The target is a transcriptional regulator from Enterobacterales, possibly a single domain of it: MTELNLLQTQADKAAALLKTLSHTQRLMILCVLIDKPGTEAGELTRISGLSASATSQHLARMKSEGLIEGIREARFIRYHIKNEAIFAVVQTLKNIYCPGE

The starting antibody Fv, with each chain numbered sequentially: VH: EVKLVESGPELKKPGETVKISCKASGFIFTVFLMNWVKQAPGKGLKWMGWIDAGTGKPTYADDFKGRFAFSLETSASTAYLQINNLKNEDTATYFCARGFKPTMDLDYWGQGTTLTVSS VL: DIVMTQAPATLSVTPGDRVSLSCRASQSVSHDLYWYQQKSHESPRLLLKYGNSLESGIPSRFSGSGSGSDFTLTINSVEPEDVGMYYCQNYKDGIVTFGGGTKLEIK

In silico complex, binder last:
Amino acid sequence: MTELNLLQTQADKAAALLKTLSHTQRLMILCVLIDKPGTEAGELTRISGLSASATSQHLARMKSEGLIEGIREARFIRYHIKNEAIFAVVQTLKNIYCPGE
Amino acid sequence: EVKLVESGPELKKPGETVKISCKASGFIFTVFLMNWVKQAPGKGLKWMGWIDAGTGKPTYADDFKGRFAFSLETSASTAYLQINNLKNEDTATYFCARGFKPTMDLDYWGQGTTLTVSS
Amino acid sequence: DIVMTQAPATLSVTPGDRVSLSCRASQSVSHDLYWYQQKSHESPRLLLKYGNSLESGIPSRFSGSGSGSDFTLTINSVEPEDVGMYYCQNYKDGIVTFGGGTKLEIK
Repeated sequence: MTELNLLQTQADKAAALLKTLSHTQRLMILCVLIDKPGTEAGELTRISGLSASATSQHLARMKSEGLIEGIREARFIRYHIKNEAIFAVVQTLKNIYCPGE
Repeated sequence: EVKLVESGPELKKPGETVKISCKASGFIFTVFLMNWVKQAPGKGLKWMGWIDAGTGKPTYADDFKGRFAFSLETSASTAYLQINNLKNEDTATYFCARGFKPTMDLDYWGQGTTLTVSS
Repeated sequence: DIVMTQAPATLSVTPGDRVSLSCRASQSVSHDLYWYQQKSHESPRLLLKYGNSLESGIPSRFSGSGSGSDFTLTINSVEPEDVGMYYCQNYKDGIVTFGGGTKLEIK
């Protein structure tokens, strides 16, 4: 009972995290935030290649899920990765697909 | 639950060596920088540097480039501070503190290890 | 190197007072400014991130303001348990720097 139920709960958490990461533009945003913590929304829009509206929707989703946080600095909002599991997974993917960094 | 547990108090003589441990639990150790902070009696906090728990690479503040060495035992989620050739001015409380790499806030601290160096 | 200057060095207050603690950086640190409380014989505790973002579990009487090089920690209504040292901290170019601290005490 206990050991199998614990595995199920842990697998559910991992699956939810992976579901959030399964989107090219969200992965790109997270990769930028690993390299340049505190990147502002305008720069993230430019890098993502999406409209400002679509980028804002991705940022809002990740923020609502507790993965990133937005900090107001004057007229800008700067973003930081907040979730340590997301940081660990995305860093691993960067190491696999972009070796030599 | 996040915890950082440091080794117990040390009483040493000048010229000796001490190794202080900081055992981490409740978080993904490898995505943090493990900072060391010195607080001499009656004084403020002085950053000594960190060790990247993922790469094992240490960074030392200028005043701590020499007799001080940071190391890890990754399999035990433990960071170490070694001080060689101890001097009286090394008498202090030494804290470990984790820093999440993307934010650099020191959100969890060890309880501190008191080191007394006296003849 | 960045120098973090805190003022005043000691602040003696009556419970219920509104108090402000100053932290000034020798150059702009943007929003990379953190505040810590250290009670006697305890480890430091993170109070505020990014100059003004309250850490989870910290009472709402604590707030922060400022940006660039001038930051303020405000305690809206001091309580007796707030006695202790308060440190600001910056991170820039791979270097962590603490201010000298402000001691808060009750008259």

All structures and effects here are a model's predictions, plausible but never verified by measurement.

Does heavy F32R + heavy P102L + light K49Y make this binder stickier? Heavy F32 rests against target E84, and light K49 forms a salt bridge with target E69. Heavy P102, in CDR-H3, touches target I81 and F87, and its backbone hydrogen-bonds to target H80.

No, it is predicted to be far less sticky, and the model cannot place it reliably. Losing the salt bridge or crowding the loop could be responsible. The starting sequence remains the working design.

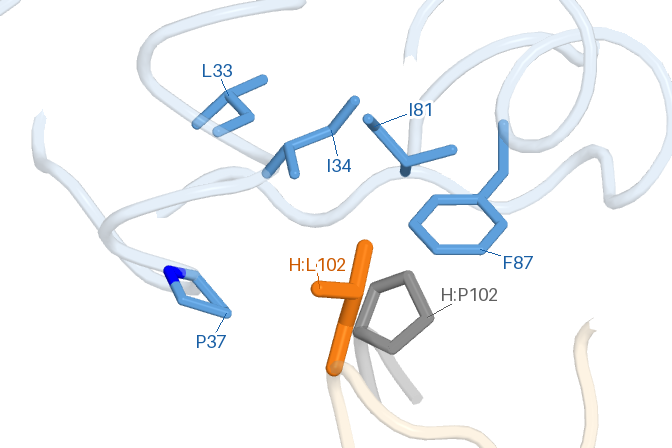
Heavy P102L near target I81 and F87, with the old side chain gray, the new one orange and target residues blue. Here and below, any dashes link polar atoms that lie close in one sampled model; the text goes by what most predictions agree on, which may be fewer bonds.

Would heavy F32I + light S53L hurt the binder's grip? Heavy F32 lies against target E84, while light S53, in CDR-L2, only grazes target I71.

Yes, predicted binding weakens sharply, with no dependable pose. Isoleucine may be a poor substitute for a flat ring, though either mutation could be at fault.

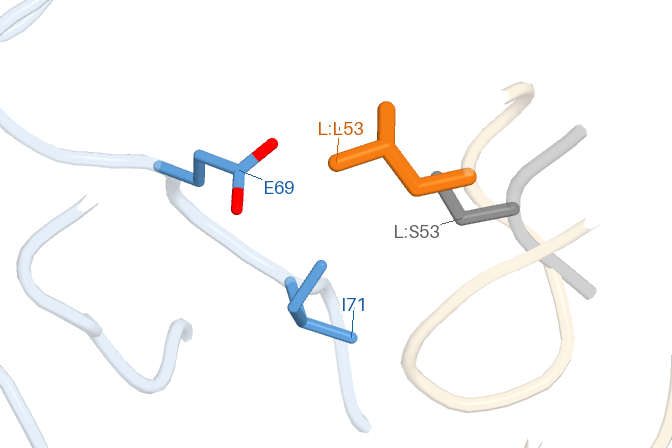
Light S53L near target E69 and I71.

Suppose we can only afford variants that improve binding: does heavy V31L qualify? This CDR-H1 valine sits against F87 and A88 on a target helix.

It doesn't; predicted binding falls steeply, and no convincing complex emerges. Leucine is also hydrophobic but reaches farther, which suggests a spot with little room to spare.

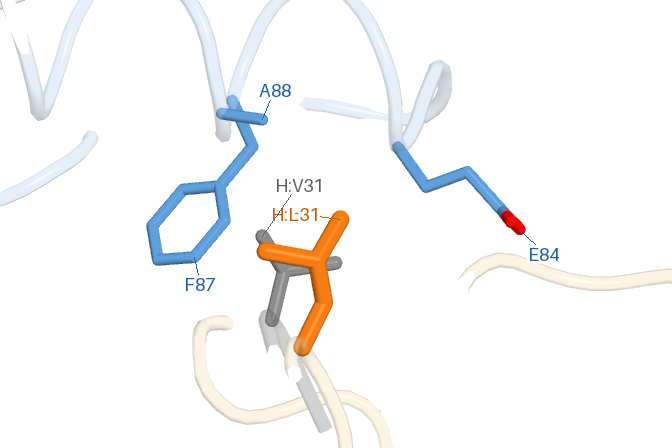
Heavy V31L beside target E84, F87 and A88.

Is the binder stickier with heavy F27L + heavy P102Y + light Y50N? Heavy F27 skims target E84, and heavy P102 meets target H80, I81 and F87. Light Y50 touches target I71 and H80 and hydrogen-bonds to target E69.

No, it is modelled as much less sticky, with its placement uncertain. Extra bulk at heavy 102 and a missing ring at light 50 are both plausible causes.

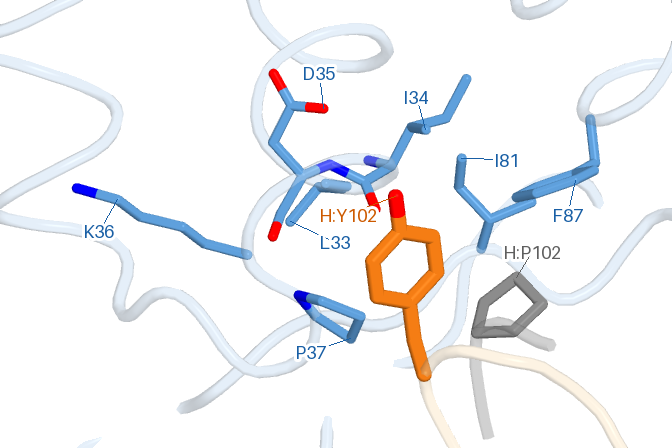
Heavy P102Y, overlaid on the earlier design's pose, near target I34, P37, I81 and F87.

Would heavy P102A + light H31I + light G51A loosen the grip? Heavy P102 holds target H80, I81 and F87. Light H31, in CDR-L1, touches target E73 and R78 and hydrogen-bonds to target H80, while light G51 has no lasting contact.

No, the predicted grip improves, and this becomes the working design. Heavy A102 keeps proline's contacts, light I31 meets target I71, and light A51 stays clear of the target. Light D32 gains a salt bridge with target R78, while light K49 and Y50 lose their bonds to target E69. That exchange may help, but no single mutation can take the credit.

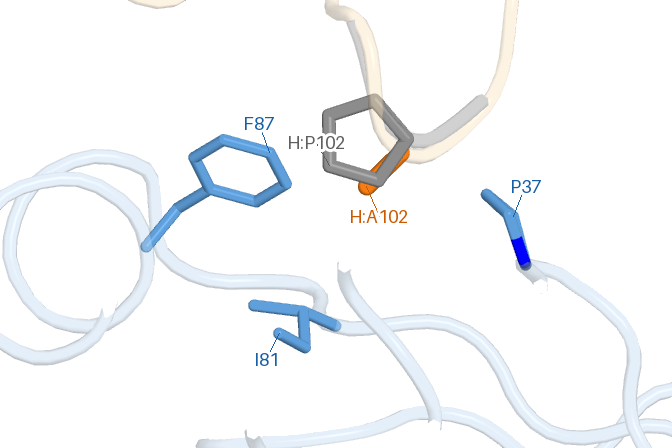
Heavy P102A beside target P37, I81 and F87.

Does heavy V31I + heavy F100Y + light Y50W earn a place in our budget? Heavy V31 contacts target F87 and A88, heavy F100 lies against target I81, E84 and F87, and light Y50 against target I71 and H80.

It doesn't; computed binding drops a long way, and the pose is unresolved. Each mutation enlarges a side chain already touching the target, so crowding seems likely.

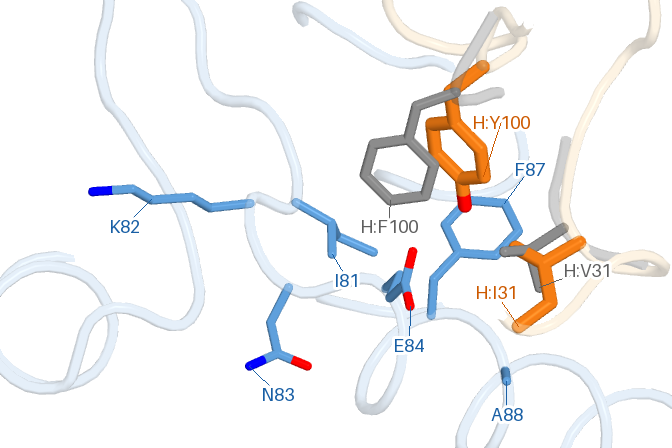
Heavy F100Y and V31I, overlaid on the earlier design's pose, near target I81, E84, F87 and A88.

Does heavy I28L make the binder stickier? This CDR-H1 isoleucine lies along target E84, A85 and A88, with a backbone hydrogen bond to that E84.

No, the prediction is far less sticky, with no trustworthy pose. The two side chains are isomers, so isoleucine's branch near the backbone probably matters to the fit.

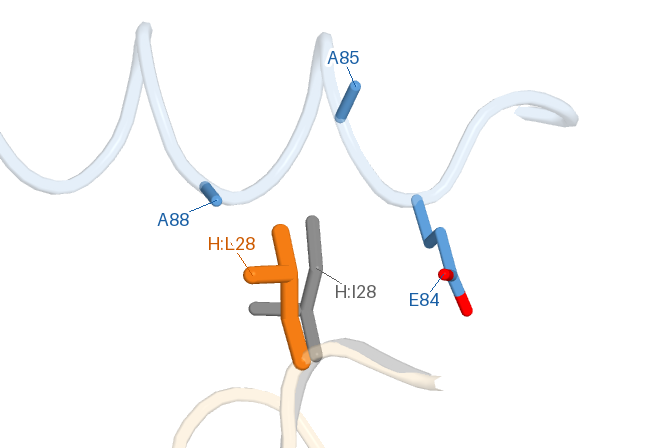
Heavy I28L, overlaid on the earlier design's pose, beside target E84, A85 and A88.

Would heavy I28H + heavy A102G + heavy T103Q hurt the grip? Heavy I28 covers target E84, A85 and A88, heavy A102 touches target I81 and F87, and heavy T103 leans on target H80.

Yes, binding is expected to weaken. The backbone hydrogen bonds survive, and heavy Q103 adds a hydrogen bond to target E69. But heavy H28 loses target A85 and A88, and heavy G102 loses target I81 and F87. The new polar contact apparently cannot repay the lost hydrophobic ones.

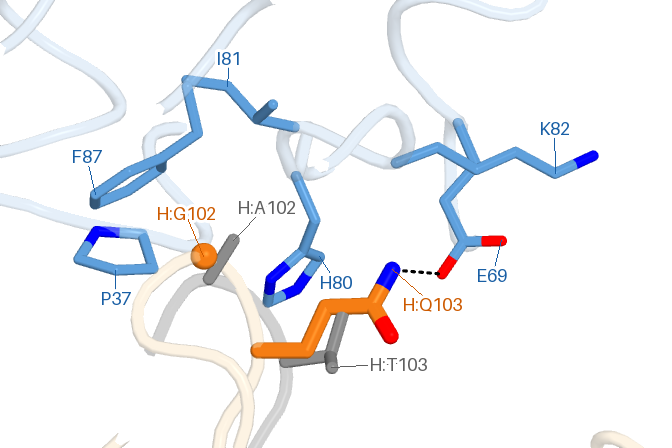
Heavy A102G and T103Q near target E69, H80, I81 and F87.

Is heavy F100P + light S53Y worth paying for? Heavy F100 nestles against target I81, E84 and F87, and light S53 brushes target I71.

It isn't; predicted binding plunges, and the model finds no settled arrangement. Proline removes a broad aromatic surface and constrains CDR-H3, a likely cost, although the tyrosine may contribute.

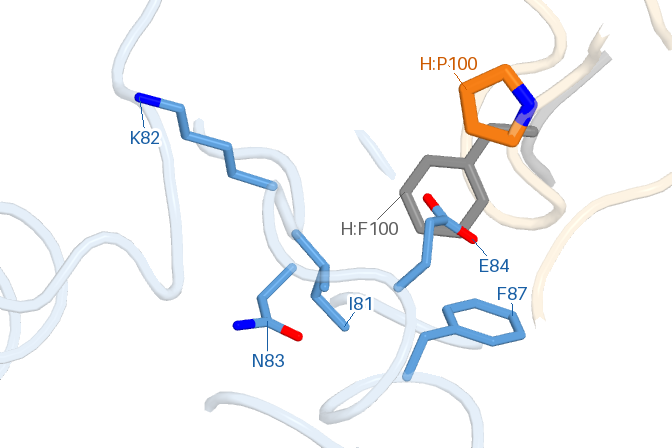
Heavy F100P near target I81, K82, N83, E84 and F87.

Do we get a stickier binder from heavy F32Y + heavy K101R + light S53G? Heavy F32 touches target E84, heavy K101 lies against target F87, and light S53 just reaches target I71.

No, it is computed to be much less sticky and cannot be placed with confidence. The heavy mutations preserve ring and charge, so the earlier contacts offer no clear explanation.

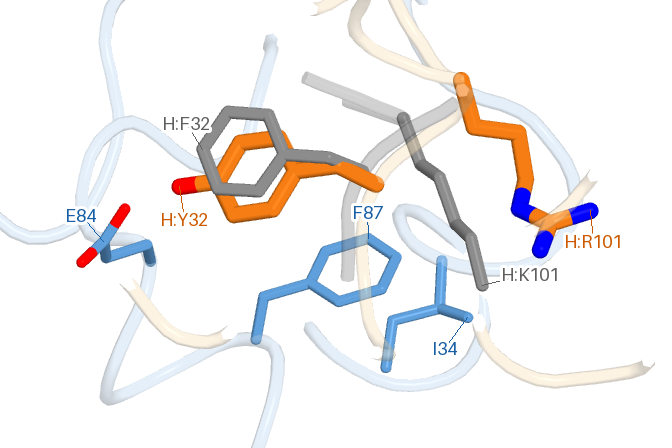
Heavy K101R and F32Y, overlaid on the earlier design's pose, near target I34, E84 and F87.

Would heavy D105Y + light S30G weaken the hold? Heavy D105, in CDR-H3, has no persistent target contact, while light S30 hydrogen-bonds to target E73.

No, the modelled hold improves, making this the working design. Heavy Y105 only grazes target E69, and light G30 gives up the hydrogen bond, scarcely reaching target E73. Removing a negative charge near the target's E69 may help, but these faint contacts leave the gain largely unexplained.

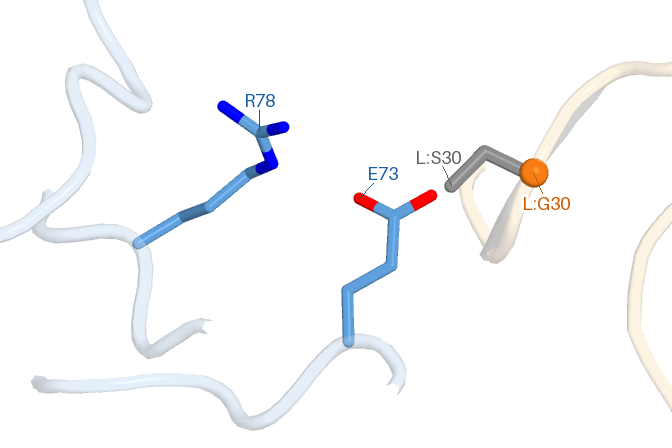
Light S30G near target E73 and R78.

On our tight budget, does heavy F32S + heavy F100L + light Y50W qualify? Heavy F32 contacts target E84, heavy F100 now spans target I81, K82, E84 and F87, and light Y50 meets target I71 and H80.

It doesn't; expected binding falls heavily, leaving no reliable pose. Removing the heavy-chain rings probably costs contact surface, and tryptophan may fit poorly at light 50.

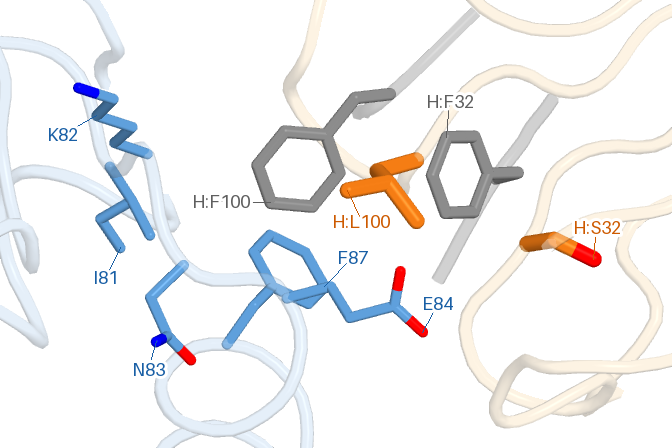
Heavy F100L and F32S near target I81, K82, E84 and F87.

Does heavy G99M make the binder stickier? This CDR-H3 glycine makes no regular contact with the target.

Yes, it is predicted to be stickier, and we carry it into the working design. The methionine has no lasting target contact either, and heavy T103 loses its contact with target H80. The benefit is presumably indirect, perhaps from steadying the loop that presents heavy F100 and A102.

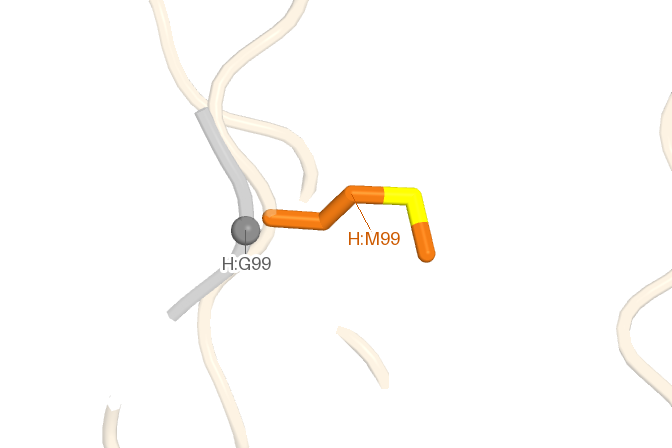
Heavy G99M, with no target residue close enough to be drawn.

Would light I31K + light D32K + light Y50A hurt the grip? Light I31 now rests on target E73, and light D32 pairs with target R78. Light Y50 touches target I71 and H80, hydrogen-bonding to the latter.

Yes, predicted binding weakens greatly. Light K31 only skims target R72 and E73, light K32 loses the salt bridge, and light A50 keeps only target I71, although heavy I28 gains contact with target A88. Putting a positive charge near the target's arginine and stripping away the tyrosine ring probably both cost something.

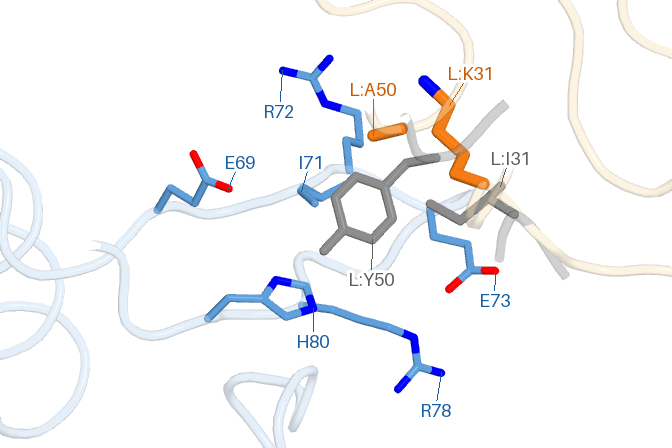
Light I31K and Y50A near target I71, R72, E73, R78 and H80.

Should our budget stretch to heavy K101E + heavy A102P + light I31H? Heavy K101 touches target F87, heavy A102 holds target H80, I81 and F87, and light I31 contacts target E73.

It shouldn't; computed binding drops sharply, with no credible pose. Two mutations restore starting residues and may undo an earlier gain, while the glutamate adds negative charge facing an already acidic surface. Their effects cannot be separated.

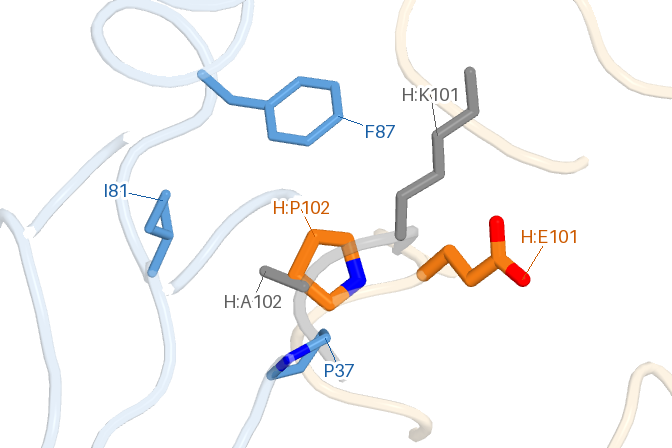
Heavy A102P and K101E near target P37, I81 and F87.

The best design overall therefore carries heavy G99M + P102A + D105Y and light S30G + H31I + G51A. It is predicted to bind far better than the start, with a confidently modelled interface.

Its sequence is: VH: EVKLVESGPELKKPGETVKISCKASGFIFTVFLMNWVKQAPGKGLKWMGWIDAGTGKPTYADDFKGRFAFSLETSASTAYLQINNLKNEDTATYFCARMFKATMYLDYWGQGTTLTVSS VL: DIVMTQAPATLSVTPGDRVSLSCRASQSVGIDLYWYQQKSHESPRLLLKYANSLESGIPSRFSGSGSGSDFTLTINSVEPEDVGMYYCQNYKDGIVTFGGGTKLEIK

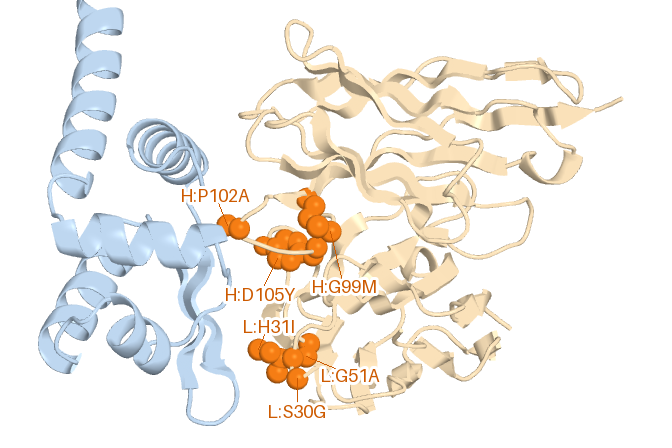
The final complex, with the target pale blue, the binder pale orange and side chains that differ from the start as orange spheres.

So what does this target want? The predictions favor a close, mostly hydrophobic fit around its I81 and the helix running from E84 to A88. The clearest preferences are isoleucine at heavy 28 and valine at heavy 31, where leucine alone is very costly. Evidence from combined mutations supports keeping phenylalanine at heavy 32 and 100 and lysine at heavy 101. Heavy 102 appears to suit alanine, which touches target I81 and F87 while its backbone bonds to target H80. Behind these contacts, methionine is favored over glycine at heavy 99.

Polar partners complete the modelled interface: heavy R98 pairs with target E84, light D32 with target R78, and light Y50 offers a ring and a hydrogen bond to target H80. Light I31 rests against target E73. The starting hydrogen bonds and salt bridge to target E69 and E73 appear dispensable.

The predictions argue against enlarging snug side chains, removing contacting rings, reversing the charge at light 32, or assuming that a chemically similar residue will fit.